User: How can a nanobody grip a mostly helical site where greasy side chains lie among charged ones, which are costly to strip of water? The target is a Gp49 family protein from Pseudomonadota.

Target sequence: MLNDQAVEQEIQEKGLTAPRVTVDHIFSMMNRVSFFFSQPAGTTSTFCHAYLDQKFYLATGHSACVSPENFDAELGRTIAERNVREQVSKRLWELEGYRLYAQLNGEKPIT

Starting nanobody: EVQLVESGGGLVQAGGSLRLSCVASGIGANLDIAAWYRQPPGNERDWVATIFNDRTDYADSVKGRFTVSRDNAKNTLYLQMNSLEPEDTATYYCWDWLNNIWGQGTLVTVSS

Predicted structure:
Amino acid sequence: MLNDQAVEQEIQEKGLTAPRVTVDHIFSMMNRVSFFFSQPAGTTSTFCHAYLDQKFYLATGHSACVSPENFDAELGRTIAERNVREQVSKRLWELEGYRLYAQLNGEKPIT
Amino acid sequence: EVQLVESGGGLVQAGGSLRLSCVASGIGANLDIAAWYRQPPGNERDWVATIFNDRTDYADSVKGRFTVSRDNAKNTLYLQMNSLEPEDTATYYCWDWLNNIWGQGTLVTVSS
């Protein structure tokens, strides 16, 4: 299998350098994500909400137990956060992919 | 609980090579979205390389010299460092994005 360095080298050799969303770009955005927890009283549910730049909603992760005696607040937060982080990683690629598409196709600003 | 342990650092002459390892352990451990960072002495942590599922990317300063790879059977992320330069001297850290866990770091010293 080709590693990413070999693929990048072949891209440069073939002149395939049109704009694209890169891993570096997405990873830099992932560092701008903040997480916000809630746990409704009387439930075993824990929610983790993710925002870009503390303003733009990205996703919500959730954990819960069927049996209340299995509830653990710290584990609930860990599971909910991992769940939302997986969603964020996919969501950012979708959003930035569309943004690039729109730029390349001259889409007009929303007013 | 997920833990990351880096190893493979040491003293190497300029032009030499090292391979760093980052082993993830614990229930739910995986390195599907993971990165290498480095902290030069007296400086802030700098991004080095990322593996994102099947894709990789690198800081400009290490492109062509460093390769990140993953062995899922061993839950291990690797950083192969070739053509090392004194400017590569740093403590190297592994980050598991999904679990938001960092390793303790491994020191790499490149001498002239």

Advisor: It has to cover nonpolar surface while leaving charged groups either solvent or a partner. All structures and binding effects here are computed, and only experiments could confirm them. Numbering runs sequentially along each chain, not by an antibody scheme. Each variant is made from the best binder so far, the parent sequence, and compared with it.

User: Is the L98Y variant likely to gain or lose affinity?

Advisor: It is predicted to lose affinity, so Leu98 stays. In the binder's CDR3 loop, either side chain rests against target Arg85 and Glu86, so the larger ring finds no new partner. Binder Trp97 gains a hydrogen bond to the target's Arg85 backbone, while the binder's Gly28 backbone loses one to target Arg82.

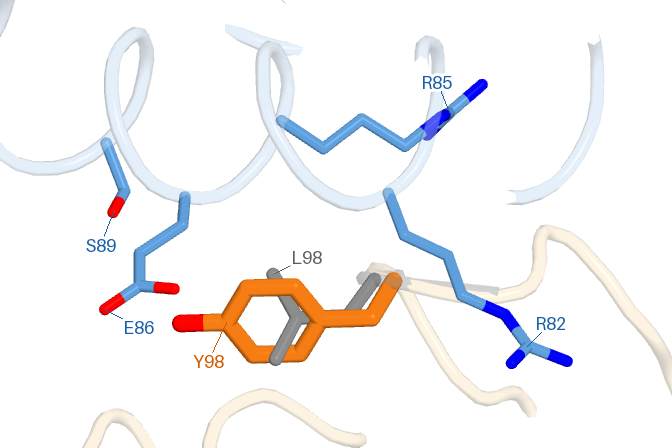
L98Y beside target Arg85 and Glu86, with the old side chain gray, the new one orange and target residues blue. Here and below, any dashes link polar atoms that lie close in one sampled model; the text counts only contacts that most of the models share.

User: Is N99W worth pursuing for binding?

Advisor: Yes, it is predicted to bind better, and it becomes the parent sequence. Asn99 in CDR3 hydrogen-bonds to target Arg82, whereas tryptophan lies across Thr78, Ile79 and Arg82. Binder Leu98 also reaches that arginine, and the same Trp97 bond appears and Gly28 bond disappears as with L98Y. Covering more of the helix probably makes the difference.

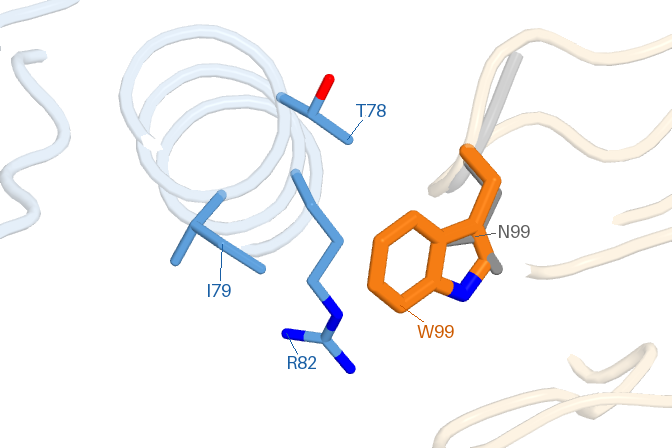
N99W with target Thr78, Ile79 and Arg82.

User: Would T50V with F52I bind more weakly than the parent sequence, or more strongly?

Advisor: More strongly, by prediction, and both CDR2 mutations carry forward. Valine keeps threonine's contact with target Phe27 but leaves Val23. Isoleucine keeps target Val23 and Ile26, giving up phenylalanine's reach to Met30, Ser89 and Trp93. Shrinking contacts do not explain a gain, though replacing a hydroxyl with a methyl beside Phe27 may help.

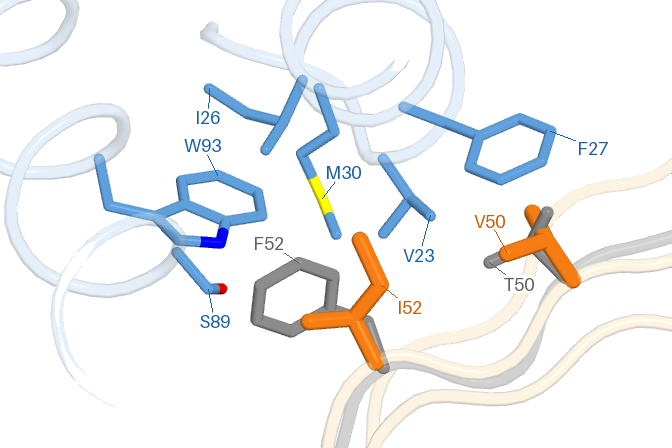
T50V and F52I near target Val23, Ile26, Phe27 and Trp93.

User: Would restoring phenylalanine with I52F compromise the binder's hold?

Advisor: Unlikely; the modelled hold stays about the same, and the parent sequence keeps Ile52. Phenylalanine regains target Met30, Ser89 and Trp93 to no evident benefit. That points to T50V as the source of the preceding gain.

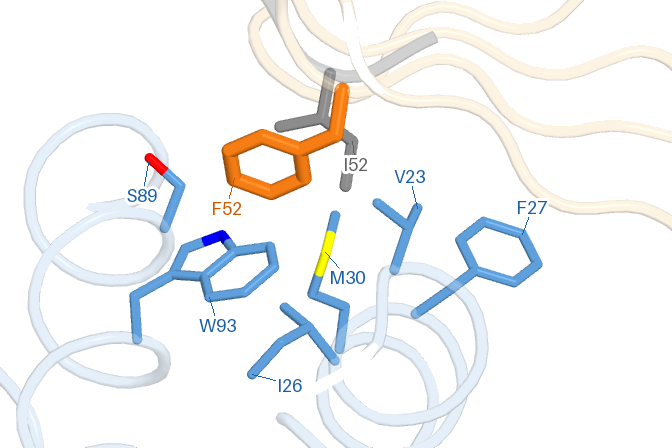
I52F among target Val23, Ile26, Met30, Ser89 and Trp93.

User: Which way does binding move with I33K and W99E?

Advisor: Downward: predicted binding deteriorates. Ile33 in CDR1 only grazes target Met30 and Ser89, while lysine meets Ser89 and forms a salt bridge with Glu86. Binder Glu99 pairs with target Arg82, but the tryptophan's packing is gone, and binder Leu98 loses target Arg85. Exposed salt bridges compete with water and may not repay that lost coverage.

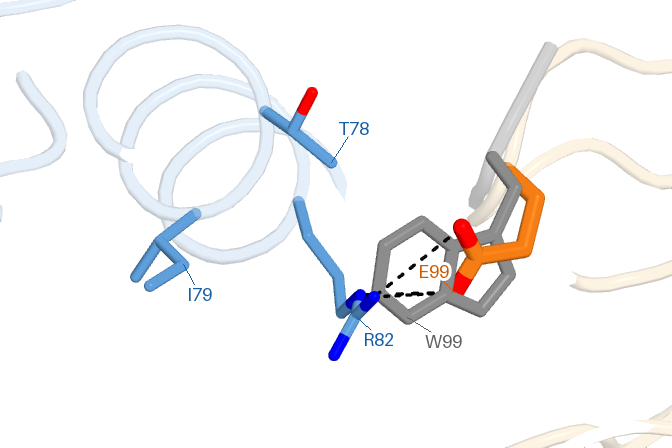
W99E beside target Thr78, Ile79 and Arg82.

User: Should D57E with W97F gain or lose affinity?

Advisor: It is expected to lose a great deal. In the parent sequence, CDR2's Asp57 sits against target Val23 and Asp24 and hydrogen-bonds to the latter's backbone. CDR3's Trp97 contacts target Met30, Phe35, Arg85 and Val88, with two hydrogen bonds to Arg85. The variant cannot be placed reliably, so its contacts are unknown, and neither mutation can be singled out.

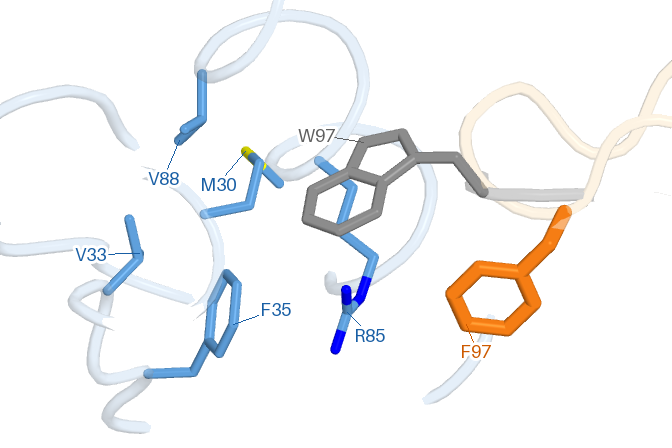
W97F with target Met30, Phe35, Arg85 and Val88.

User: Is R55K with W97H worth pursuing?

Advisor: No, it is predicted to bind far worse. Arg55 in CDR2 lies against target Val23 and Trp93 and forms a salt bridge with Asp4. Lysine keeps the charge without the flat guanidinium group, while histidine is smaller and more polar than binder Trp97. Either could cost packing, but no dependable bound structure emerges to show it.

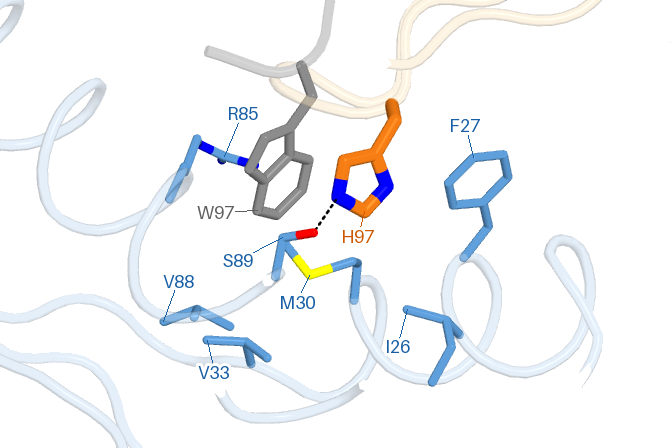
W97H near target Met30, Arg85 and Val88.

User: Would D57N alone bind more weakly or more strongly?

Advisor: More weakly, the prediction says. Neutralizing binder Asp57 removes a like charge near target Asp24, yet asparagine loses the backbone hydrogen bond and only brushes Val23 and Asp24. Packing shifts elsewhere too, with binder Trp97 leaving target Phe35. A carboxylate's strength as a hydrogen-bond acceptor may outweigh the repulsion.

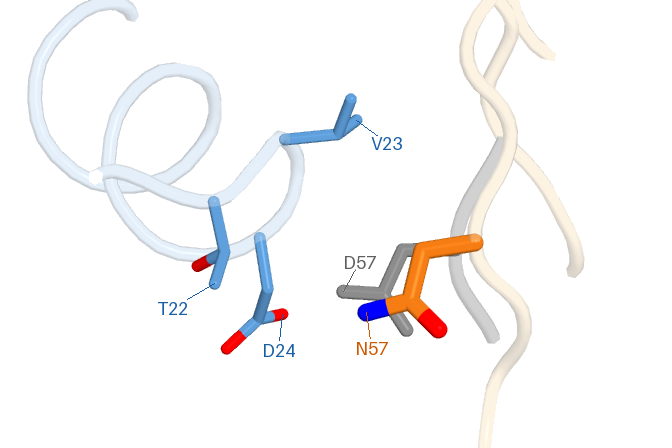
D57N beside target Thr22, Val23 and Asp24.

User: Would V50T with I52S compromise the hold?

Advisor: Yes, it is expected to weaken severely. Binder Val50 and Ile52 cover target Phe27, Val23 and Ile26, and the variant finds no convincing fit. Both mutations bring hydroxyls to this greasy patch, where they would probably shed water without compensation.

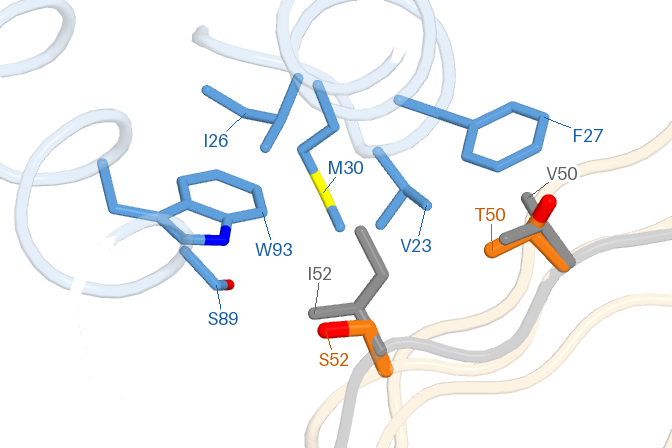
V50T and I52S overlaid on the parent's pose, near target Val23, Ile26 and Phe27.

User: In which direction do W97F and W99S take binding?

Advisor: Downward, as computed. Binder Phe97 keeps target Met30 and Arg85 but loses Phe35, Val88 and the hydrogen bond to Arg85's backbone, consistent with a smaller ring lacking an NH. Binder Ser99 hardly reaches target Arg82 and leaves Thr78 and Ile79 uncovered. New contacts elsewhere, including binder Ile33 and Ile52 against target Met30, apparently fall short.

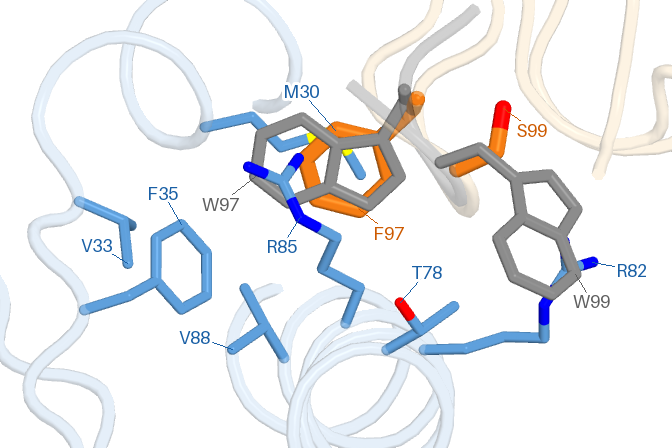
W97F and W99S with target Met30, Phe35, Thr78, Arg82 and Arg85.

User: Is G28Q with N100G likely to gain or lose affinity?

Advisor: A large loss is predicted. Gly28 in CDR1 has no stable contact, and glutamine merely skims target Arg82. In CDR3, glycine gives up most of Asn100's contact with target Arg85, and binder Trp99 slips off target Ile79. These modest changes do not fully explain the loss; added loop flexibility might contribute.

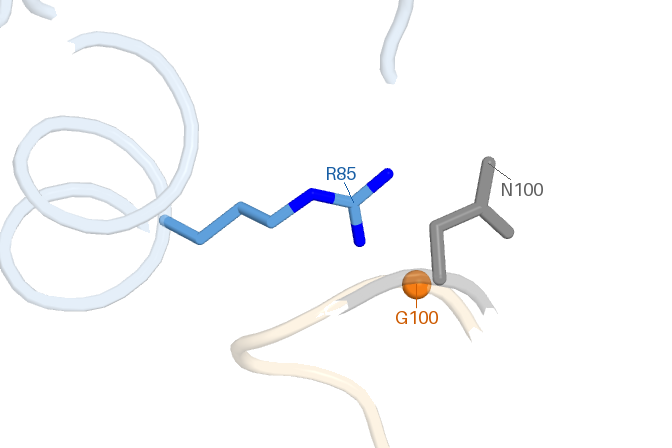
N100G beside target Arg85.

User: Does W97I with L98Q merit pursuing?

Advisor: No, its computed binding is far worse, with no trustworthy placement. Isoleucine lacks the broad ring of binder Trp97, and glutamine puts an amide where binder Leu98 lies along target Arg82, Arg85 and Glu86. Those charged residues have hydrocarbon stems, which may suit leucine better.

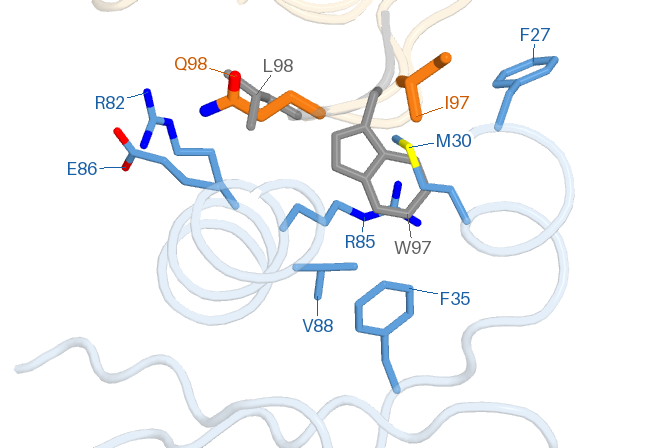
W97I and L98Q overlaid on the parent's pose, near target Met30, Arg82, Arg85 and Glu86.

User: Would V50T with W97Y be weaker or stronger than the parent sequence?

Advisor: Much weaker, according to the prediction. Threonine returns a hydroxyl to the vicinity of target Phe27, and tyrosine changes the ring that meets target Met30, Phe35 and Val88. Both may match nonpolar surroundings poorly, though the variant's contacts are unresolved.

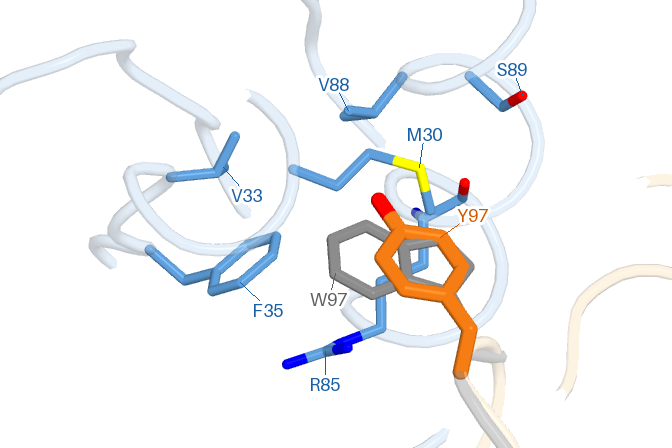
W97Y overlaid on the parent's pose, with target Met30, Phe35, Arg85 and Val88.

User: Would V50Y with T56H compromise the hold?

Advisor: Unlikely; the hold is predicted to tighten, and both mutations join the parent sequence. Tyrosine, like valine, rests on target Phe27, while CDR2 position 56 only grazes target Val23 before and after. Packing reorganizes around Phe27: binder Ile33 and Ile52 gain contact as framework Tyr37 and Trp47 lose it. Ile52 also reaches target Trp93, and binder Asp57 no longer crowds the charge of target Asp24. Aromatic packing is a plausible cause, but the two mutations are not separated.

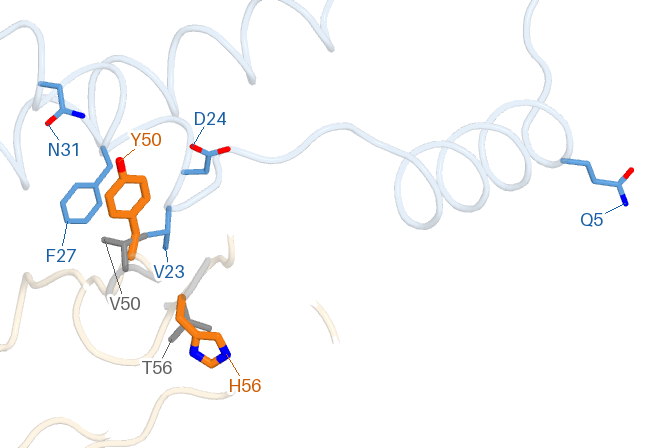
V50Y and T56H near target Val23, Asp24 and Phe27.

User: Which way does binding go with I33Q and W97Y?

Advisor: Sharply downward in the prediction. Binder Ile33 now touches target Phe27, so glutamine would bring polarity to that patch while tyrosine replaces the indole beside target Met30. Without a reliable complex, this remains an inference.

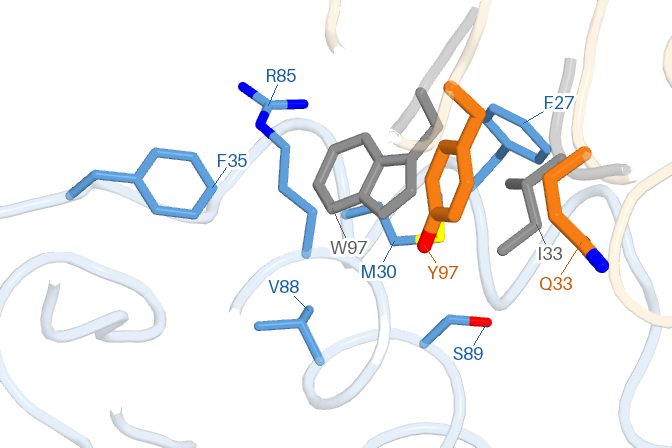
I33Q and W97Y overlaid on the parent's pose, near target Phe27, Met30 and Arg85.

User: Does W97Y with L98N stand to gain or lose affinity?

Advisor: It is expected to lose heavily, and its position on the target is uncertain. Asparagine is more polar than binder Leu98 and may cover the stems of target Arg82, Arg85 and Glu86 poorly, but its effect cannot be separated from losing the neighboring tryptophan.

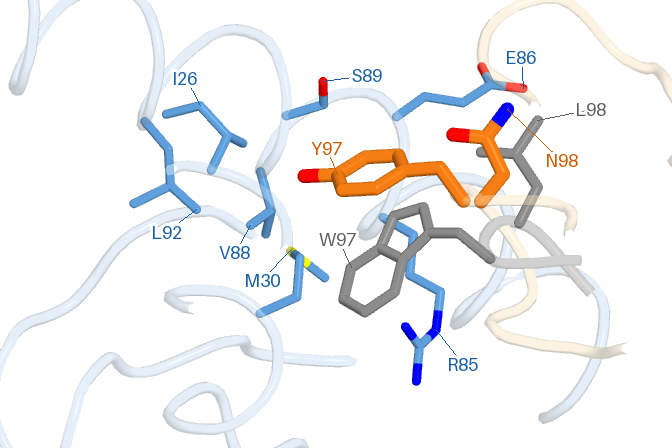
W97Y and L98N with target Met30, Arg85, Glu86 and Val88.

User: Is W97Y worth pursuing by itself?

Advisor: No, it is predicted to bind far worse, again without a credible bound arrangement. This mutation alone suffices for a large loss, so the variants pairing it with others say little about those partners. Tyrosine probably cannot reproduce the indole's fit against target Met30, Phe35 and Val88 while also bonding to Arg85's backbone.

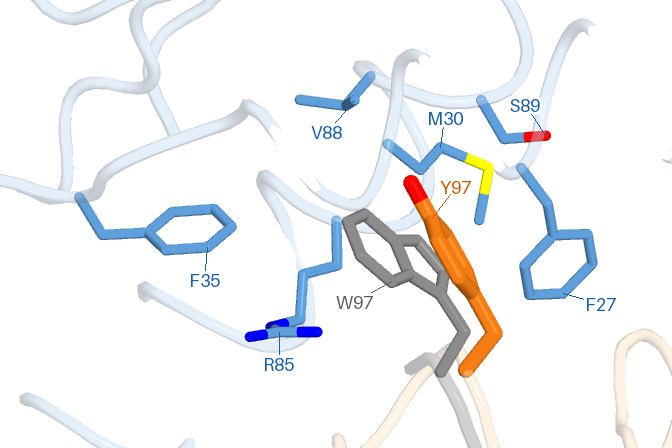
W97Y overlaid on the parent's pose, beside target Met30, Phe35, Arg85 and Val88.

User: Would Y50F with I52L bind more weakly or more strongly?

Advisor: Far more weakly, as modelled. Binder Phe50 keeps target Phe27 and adds Val23 and Met30, but binder Leu52 retains only target Trp93, losing Val23, Ile26 and Phe27. Binder Ile33 also leaves Phe27, and binder Asp57 loses a hydrogen bond to the target's Val23 backbone. Both mutations are conservative, which suggests that exact shape matters here as well as greasiness.

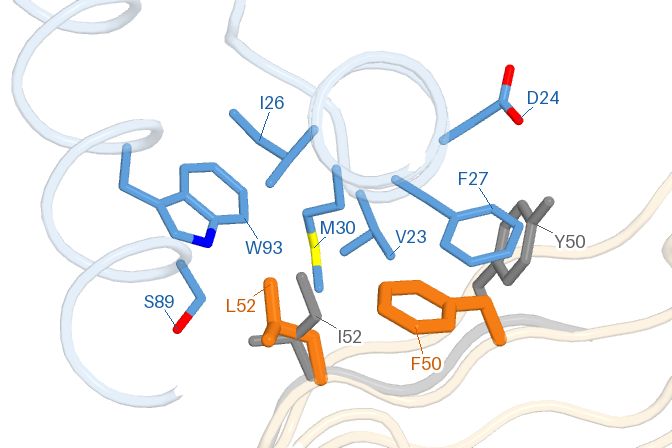
Y50F and I52L among target Val23, Ile26, Phe27, Met30 and Trp93.

User: Would Y50V with W97Y compromise the hold?

Advisor: Yes, the predicted hold is far poorer, with no dependable placement. Valine removes the ring lying on target Phe27, although losing binder Trp97 could account for the outcome alone.

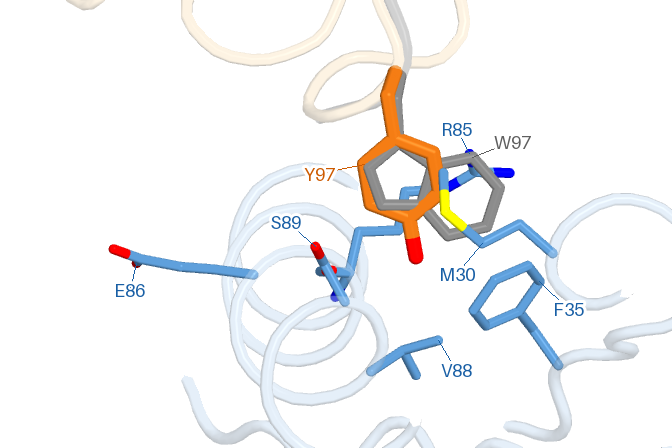
W97Y overlaid on the parent's pose, near target Met30, Phe35, Arg85 and Val88.

User: Which design is best overall?

Advisor: The one carrying T50Y, F52I, T56H and N99W relative to the start. It is predicted to bind far better than the starting nanobody, and its interface is modelled with confidence.

Final sequence: EVQLVESGGGLVQAGGSLRLSCVASGIGANLDIAAWYRQPPGNERDWVAYIINDRHDYADSVKGRFTVSRDNAKNTLYLQMNSLEPEDTATYYCWDWLWNIWGQGTLVTVSS

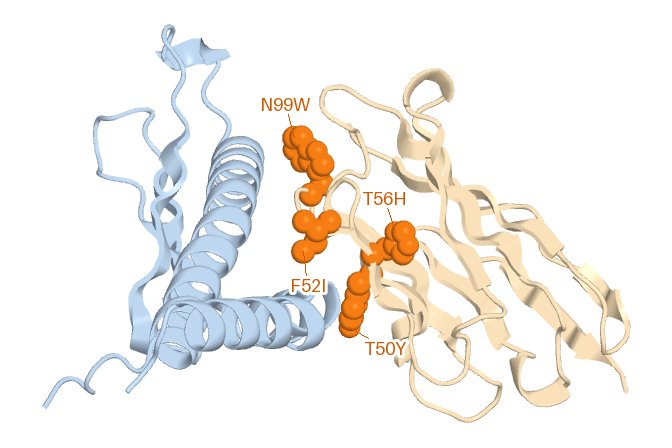
The final complex, with the target pale blue, the binder pale orange and side chains that differ from the start as orange spheres.

User: What does this target want from a binder?

Advisor: The predictions favor two well-fitted, largely nonpolar patches. In CDR3, they favor tryptophan at 97 against target Met30, Phe35, Arg85 and Val88, and another at 99 across target Thr78, Ile79 and Arg82, with binder Leu98 and Asn100 resting on Arg85.

Around target Val23, Ile26, Phe27 and Trp93, they favor binder Tyr50, seen only together with His56, and Ile52, for which phenylalanine does about as well beside Val50. Binder Ile33, Arg55 and Trp95 complete this patch, and Asp57 supplies a carboxylate for the target backbone.

They argue against replacing binder Trp97, even with another aromatic, and against neutralizing Asp57 or putting tyrosine at 98. Paired mutations also caution against small polar residues at 50 and 52, Phe50 with Leu52, Gln28 with Gly100, and trading broad packing for salt bridges.